Q: How does a nanobody grip a surface where arginines and glutamates lie among nonpolar side chains, so that covering the greasy parts also means accommodating charges? The target is a nuclear transport factor 2 family protein from Pseudomonadota, possibly just one domain of it.

Target sequence: MNEKPSTALNEALRSQISVADEQRVVALISGDRTALEGILSDELVYVHSSGREETKELYINRILEGMYDYRSFVTTRRELRVQGDLVLDNGDADIDIVVNGTMREIASRFLMVWRNEEGNWRLFRFHGVSIARETTSQ

Starting nanobody: EVKLVESGGGLVQPGGSLRLSCAASGSEFEFIFMGWYRQTPGKQRDLVADISPAPLAEYGDSVKGRFTISRDNTKNTVYLQMNSLKPEDTAVYYCYGDFDFDFMYWGQGTQVTVSS

A: Every structure and outcome here is computed, and none rests on a binding measurement. Residues are numbered sequentially along each chain, without an antibody numbering scheme.

At the start, the binder's CDR2 meets a target helix carrying L58, R62 and E65. CDR3 lies along target residues S50 to R52, and CDR1's F33 rests against target R52, R62, M67 and Y68.

Q: What does D50S/L56H/D100S/D102S do across CDR2 and CDR3?

A: It is inferior to the start by the score. Binder D50, D100 and D102 form salt bridges with target R62, R104 and R133, respectively, and the neutral serines replace none of them. H56 also loses the leucine's contacts with target R62 and E65. Lost charge pairing is a plausible cause, though the substitutions cannot be separated.

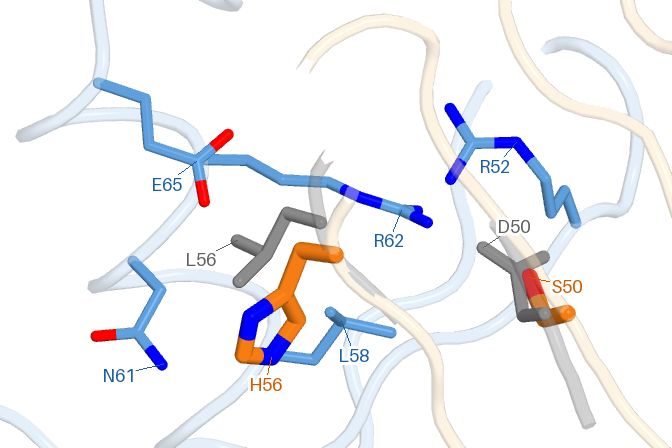
L56H and D50S near target L58, R62 and E65, with old side chains gray, new ones orange and target residues blue. The close-ups each come from a single predicted structure, whose polar contacts are dashed; only those that persist from model to model count as bonds in the text.

Q: And L56S alone, in CDR2?

A: This design is superior by the score and becomes the incumbent. The leucine lies against target L58, N61, R62 and E65. Serine gives up that packing, keeps the backbone hydrogen bond to R62, and adds hydrogen bonds to R62 and E65, while binder S52 loses its own to E65. A small hydroxyl seems to suit this charged helix face.

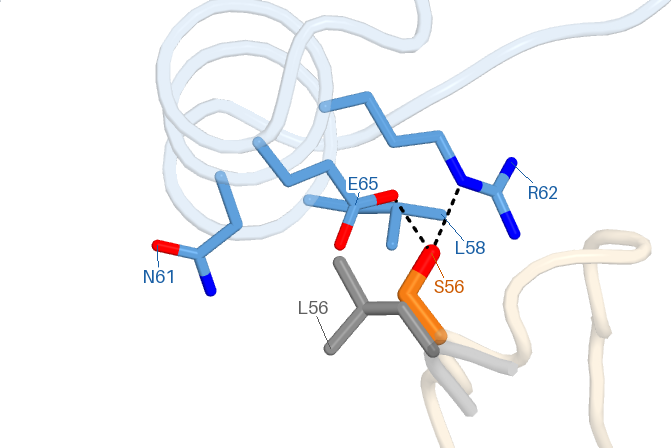
L56S beside target L58, N61, R62 and E65.

Q: How does P53I/E58Y/F103D/M104L fare?

A: By the score it is superior, and all four substitutions carry forward. In CDR2, Y58 keeps the glutamate's hydrogen bond to target T55 and contact with L58, and now lies against E57, plausibly a better neighbor for a neutral ring than for an acid. I53 only grazes target M67, where proline packed. In CDR3, position 103 remains peripheral, and L104 covers target S50 to R52 without methionine's backbone hydrogen bond. Binder D50 gains a salt bridge to R52. No single substitution can claim the improvement.

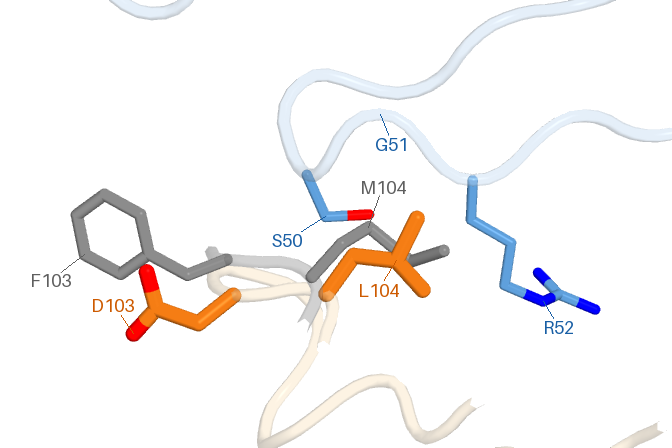
M104L and F103D by target S50, G51 and R52.

Q: What about D50S/S56T/Y58R/D103Y?

A: It is far inferior by the score, and no reliable pose emerges. The incumbent's D50 pairs with target R52 and R62. Removing that acid while adding an arginine nearby may leave too much positive charge, but the new contacts are unknown.

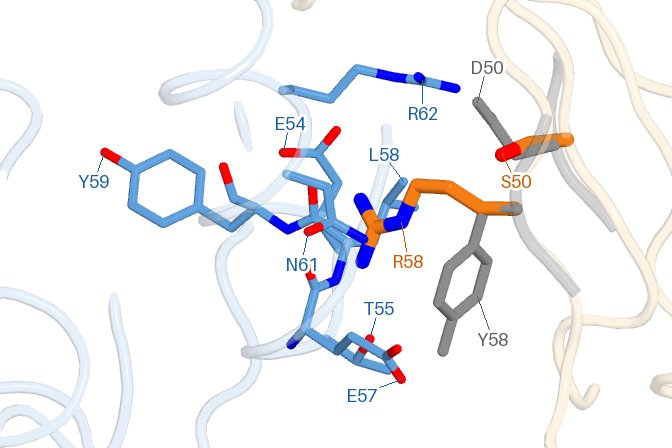
Y58R and D50S, overlaid on the earlier pose, near target T55, E57, L58 and R62.

Q: What happens with L104H in CDR3?

A: The score places it far below the incumbent. Leucine covers target S50, G51 and R52, whereas histidine misses G51. Binder D50 also loses its salt bridge to R52, and S56 and D100 lose backbone hydrogen bonds. A flat, polar ring probably fits this stretch less well than an aliphatic chain.

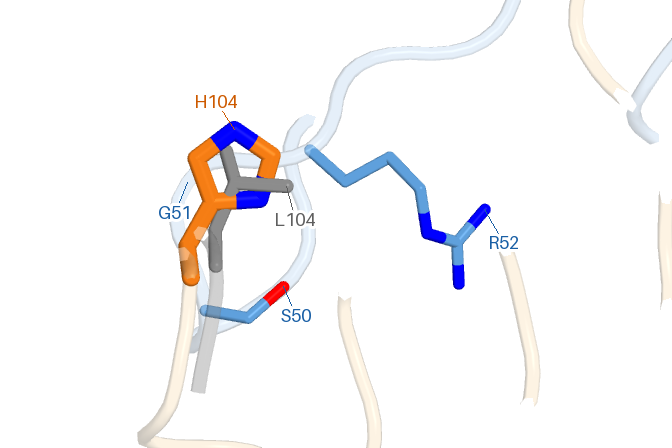
L104H against target S50, G51 and R52.

Q: And I53R/F101W, in CDR2 and CDR3?

A: That pair is far inferior by the score. R53 is as marginal as the isoleucine. W101 keeps phenylalanine's contacts with target H48, Y68, V99 and I106 and adds a backbone hydrogen bond to S50, so local contacts do not explain the drop. Elsewhere, binder D50 loses target R52 and L58, and S56 its bond to R62, which suggests a shift of CDR2.

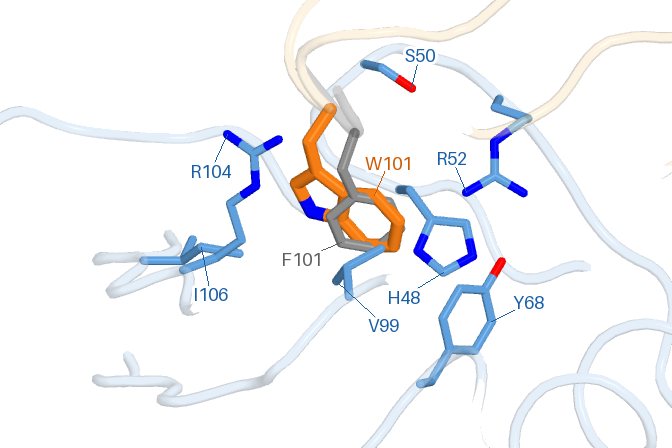
F101W among target H48, Y68, V99 and I106.

Q: What comes of S56Q/Y58V in CDR2?

A: By the score, the design is inferior by a wide margin. Glutamine still hydrogen-bonds to target E65, but the backbone bond to R62 disappears. Valine touches target L58 without reaching the tyrosine's other partners, T55 and E57. Either loss could matter.

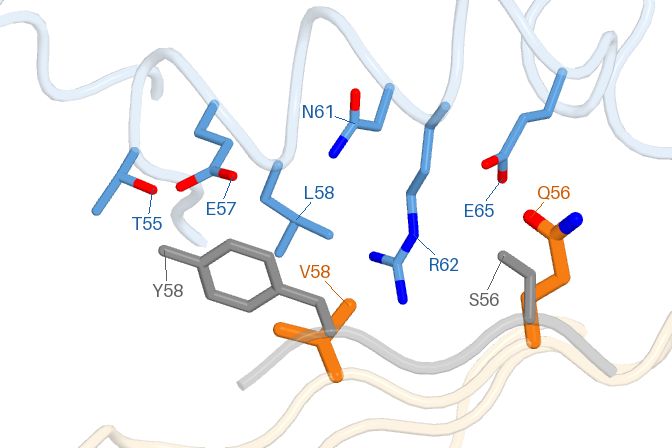
S56Q and Y58V near target T55, E57, L58, R62 and E65.

Q: How about D50G/I51L/Y58N/D98S?

A: It proves far inferior by the score, with no trustworthy placement on the target. Binder I51 has little contact to lose. However, the design removes both acids next to target R52, including CDR3's D98, which hydrogen-bonds to target S50, and it drops the tyrosine ring. Those losses probably compound.

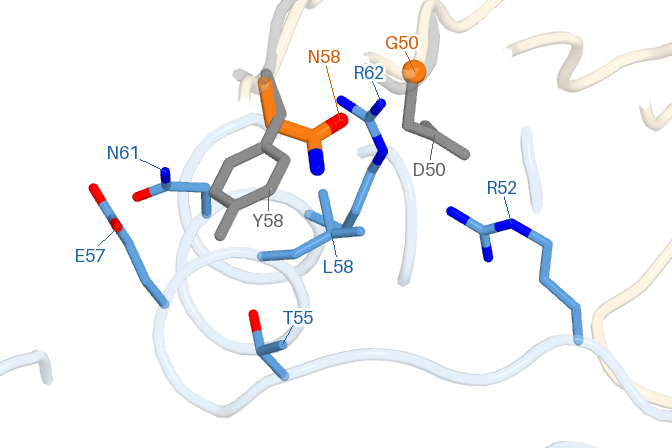
Y58N and D50G, superimposed on the earlier pose, by target R52, T55, L58 and R62.

Q: Where does D50N/I53L/S56F/Y58W stand?

A: Far below the incumbent by the score, and its pose is unresolved. Asparagine has aspartate's shape but no charge for the target's arginines. Phenylalanine lacks the hydroxyl that serine offers target E65, and two larger rings might crowd the helix.

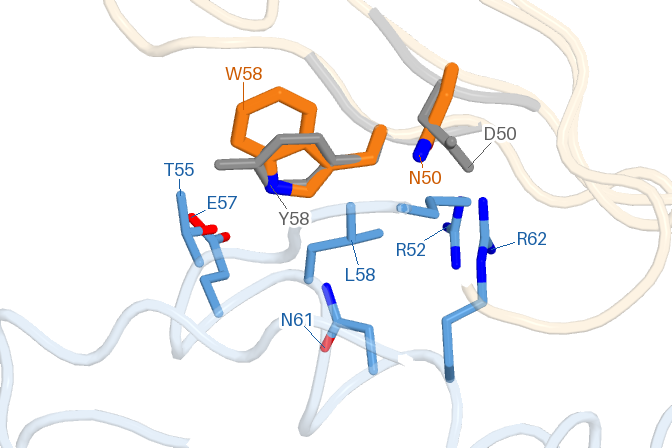
Y58W and D50N, placed on the earlier pose, near target R52, E57, L58 and R62.

Q: What is the result of F33L/D50S/Y58L/D98R?

A: The score marks it far inferior, and no dependable pose is predicted. The design gives up the CDR1 ring that spans target R52, R62, M67 and Y68, along with binder D50 and Y58. It also puts a positive charge where D98 meets target R52, so repulsion may contribute.

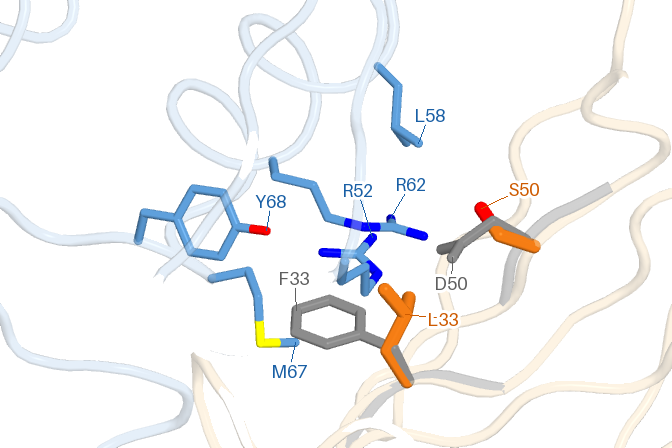
F33L and D50S, mapped onto the earlier pose, by target R52, R62, M67 and Y68.

Q: And I32L/F101L, in CDR1 and CDR3?

A: This pair is superior by the score and gives the new incumbent. Position 32 moves from target N100 to the more nonpolar M67, which binder S52 now touches too. L101 keeps target H48, Y68 and V99, lets go of I106, and gains a backbone hydrogen bond to S50. W101 makes that bond in an inferior design, so it is no guarantee. Better nonpolar fit at either position could explain the gain.

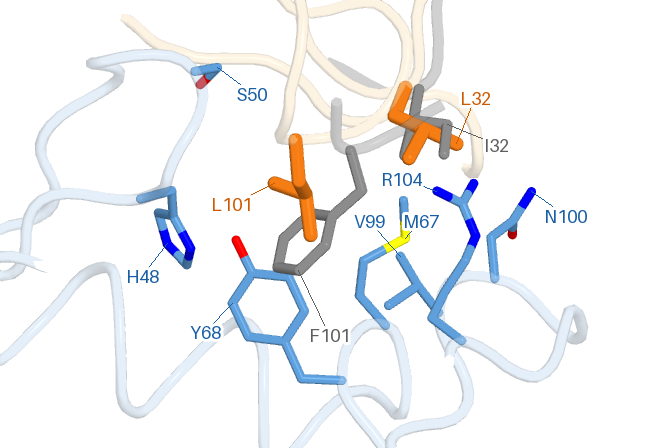
F101L and I32L near target H48, S50, M67, Y68 and V99.

Q: What does L32N/D50P/Y58W/D102S yield?

A: A design far inferior by the score, without a credible pose. Asparagine is a polar replacement for the leucine on target M67. Proline at 50 has neither aspartate's charge nor a backbone NH. The incumbent's hydrogen bonds from Y58 to target T55 and from D102 to target S130 are also at risk, and the blame cannot be divided.

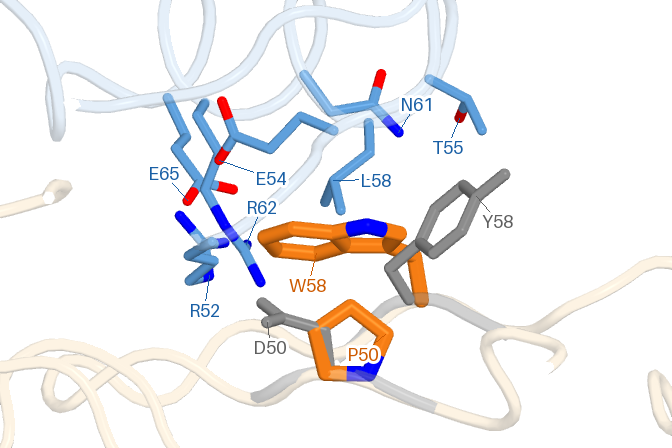
Y58W and D50P, overlaid on the earlier pose, near target R52, T55, L58 and R62.

Q: How does S56W do on its own?

A: It is inferior by the score. Tryptophan retains the backbone hydrogen bond to target R62, but merely rests against E65, to which serine hydrogen-bonds. Although binder D98 gains a salt bridge to target R52, the result again suggests that a small polar group suits position 56 better than hydrophobic bulk.

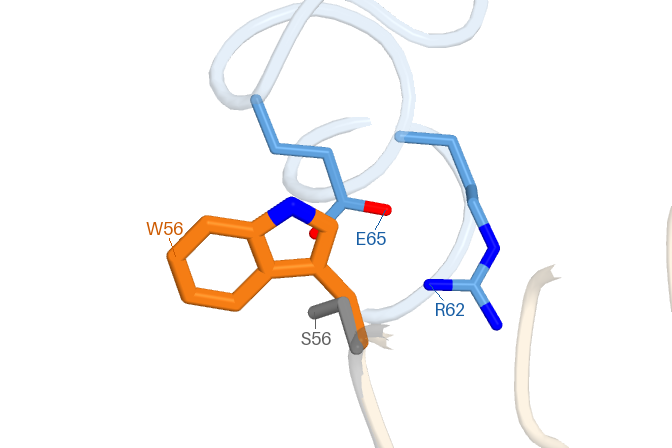
S56W beside target R62 and E65.

Q: What about D50Q/S56Y/D102N/D103S?

A: By the score it is far inferior. Q50 reduces the salt bridges with target R52 and R62 to a hydrogen bond with R62. Y56 reaches target M67 and the backbone of E65 but loses the bond to R62. N102 keeps target S130, and S103 stays peripheral. Binder Y58 also loses its bond to target T55, so disruption around CDR2 is a likely contributor.

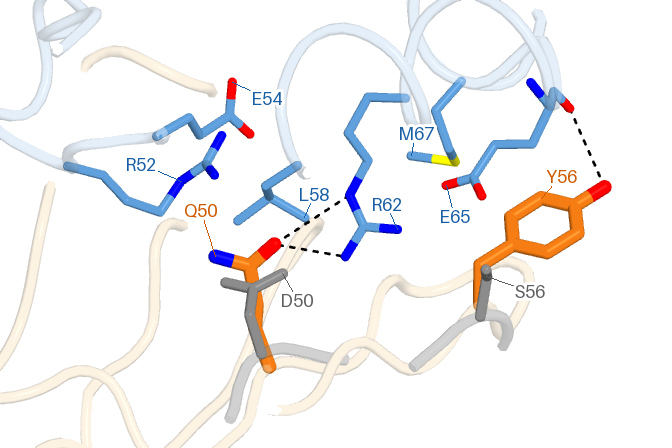
D50Q and S56Y near target R52, R62, E65 and M67.

Q: And Y58T by itself?

A: It is far inferior by the score. Tyrosine engages target T55, E57 and L58, while threonine makes no lasting contact. Binder D50 also slips off target L58, and S56 loses its backbone bond to R62. A hydroxyl alone is apparently insufficient here without the ring's reach and surface.

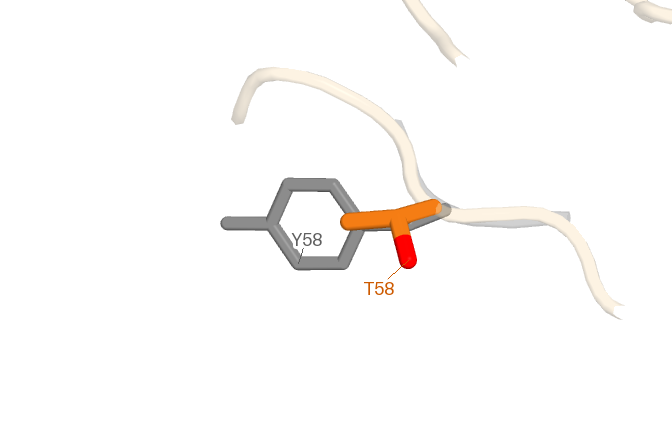
Y58T, with the old binder laid onto the new pose and no target residue near enough to draw.

Q: What does E28I/S52I/L101P/L104S do?

A: It falls far below the incumbent by the score, and its placement is uncertain. Binder E28 has no stable contact, and S52 touches target M67. In CDR3, proline removes the backbone NH at a position that hydrogen-bonds to target S50, and serine strips away the leucine's cover of S50 to R52. These two changes are plausible, unproven causes.

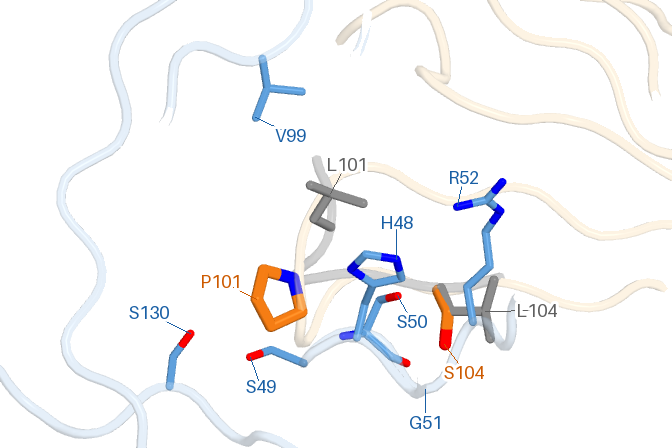
L101P and L104S, superimposed on the earlier pose, by target H48, S50, G51, R52 and V99.

Q: Which design is best overall?

A: The one carrying I32L/P53I/L56S/E58Y/F101L/F103D/M104L. It is far superior to the start by the score, and its interface is predicted with confidence.

Final nanobody: EVKLVESGGGLVQPGGSLRLSCAASGSEFEFLFMGWYRQTPGKQRDLVADISIAPSAYYGDSVKGRFTISRDNTKNTVYLQMNSLKPEDTAVYYCYGDFDLDDLYWGQGTQVTVSS

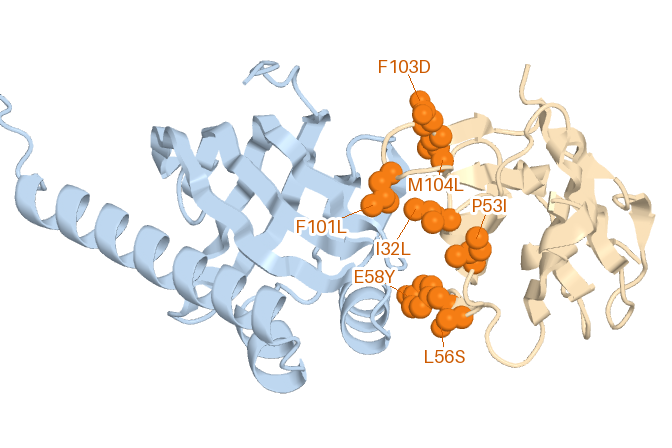
The final complex, with the target pale blue, the binder pale orange and side chains that differ from the start as orange spheres.

Q: What does this target want from a binder?

A: On CDR2, the predictions favor a small hydroxyl at 56 for target E65, and tyrosine at 58 across target T55, E57 and L58. They also favor aspartate at 50 for target R52 and R62: every design replacing it is inferior, though each has other substitutions too.

On CDR3, they favor leucine at 104 over target S50 to R52. With less direct evidence, they support leucine at 101 against target H48, Y68 and V99, aspartate at 98 beside target S50 and R52, and CDR1's L32 and F33 around target M67.

They disfavor tryptophan at 56, a short side chain at 58, histidine at 104, and combinations that strip away the acids facing the target's arginines.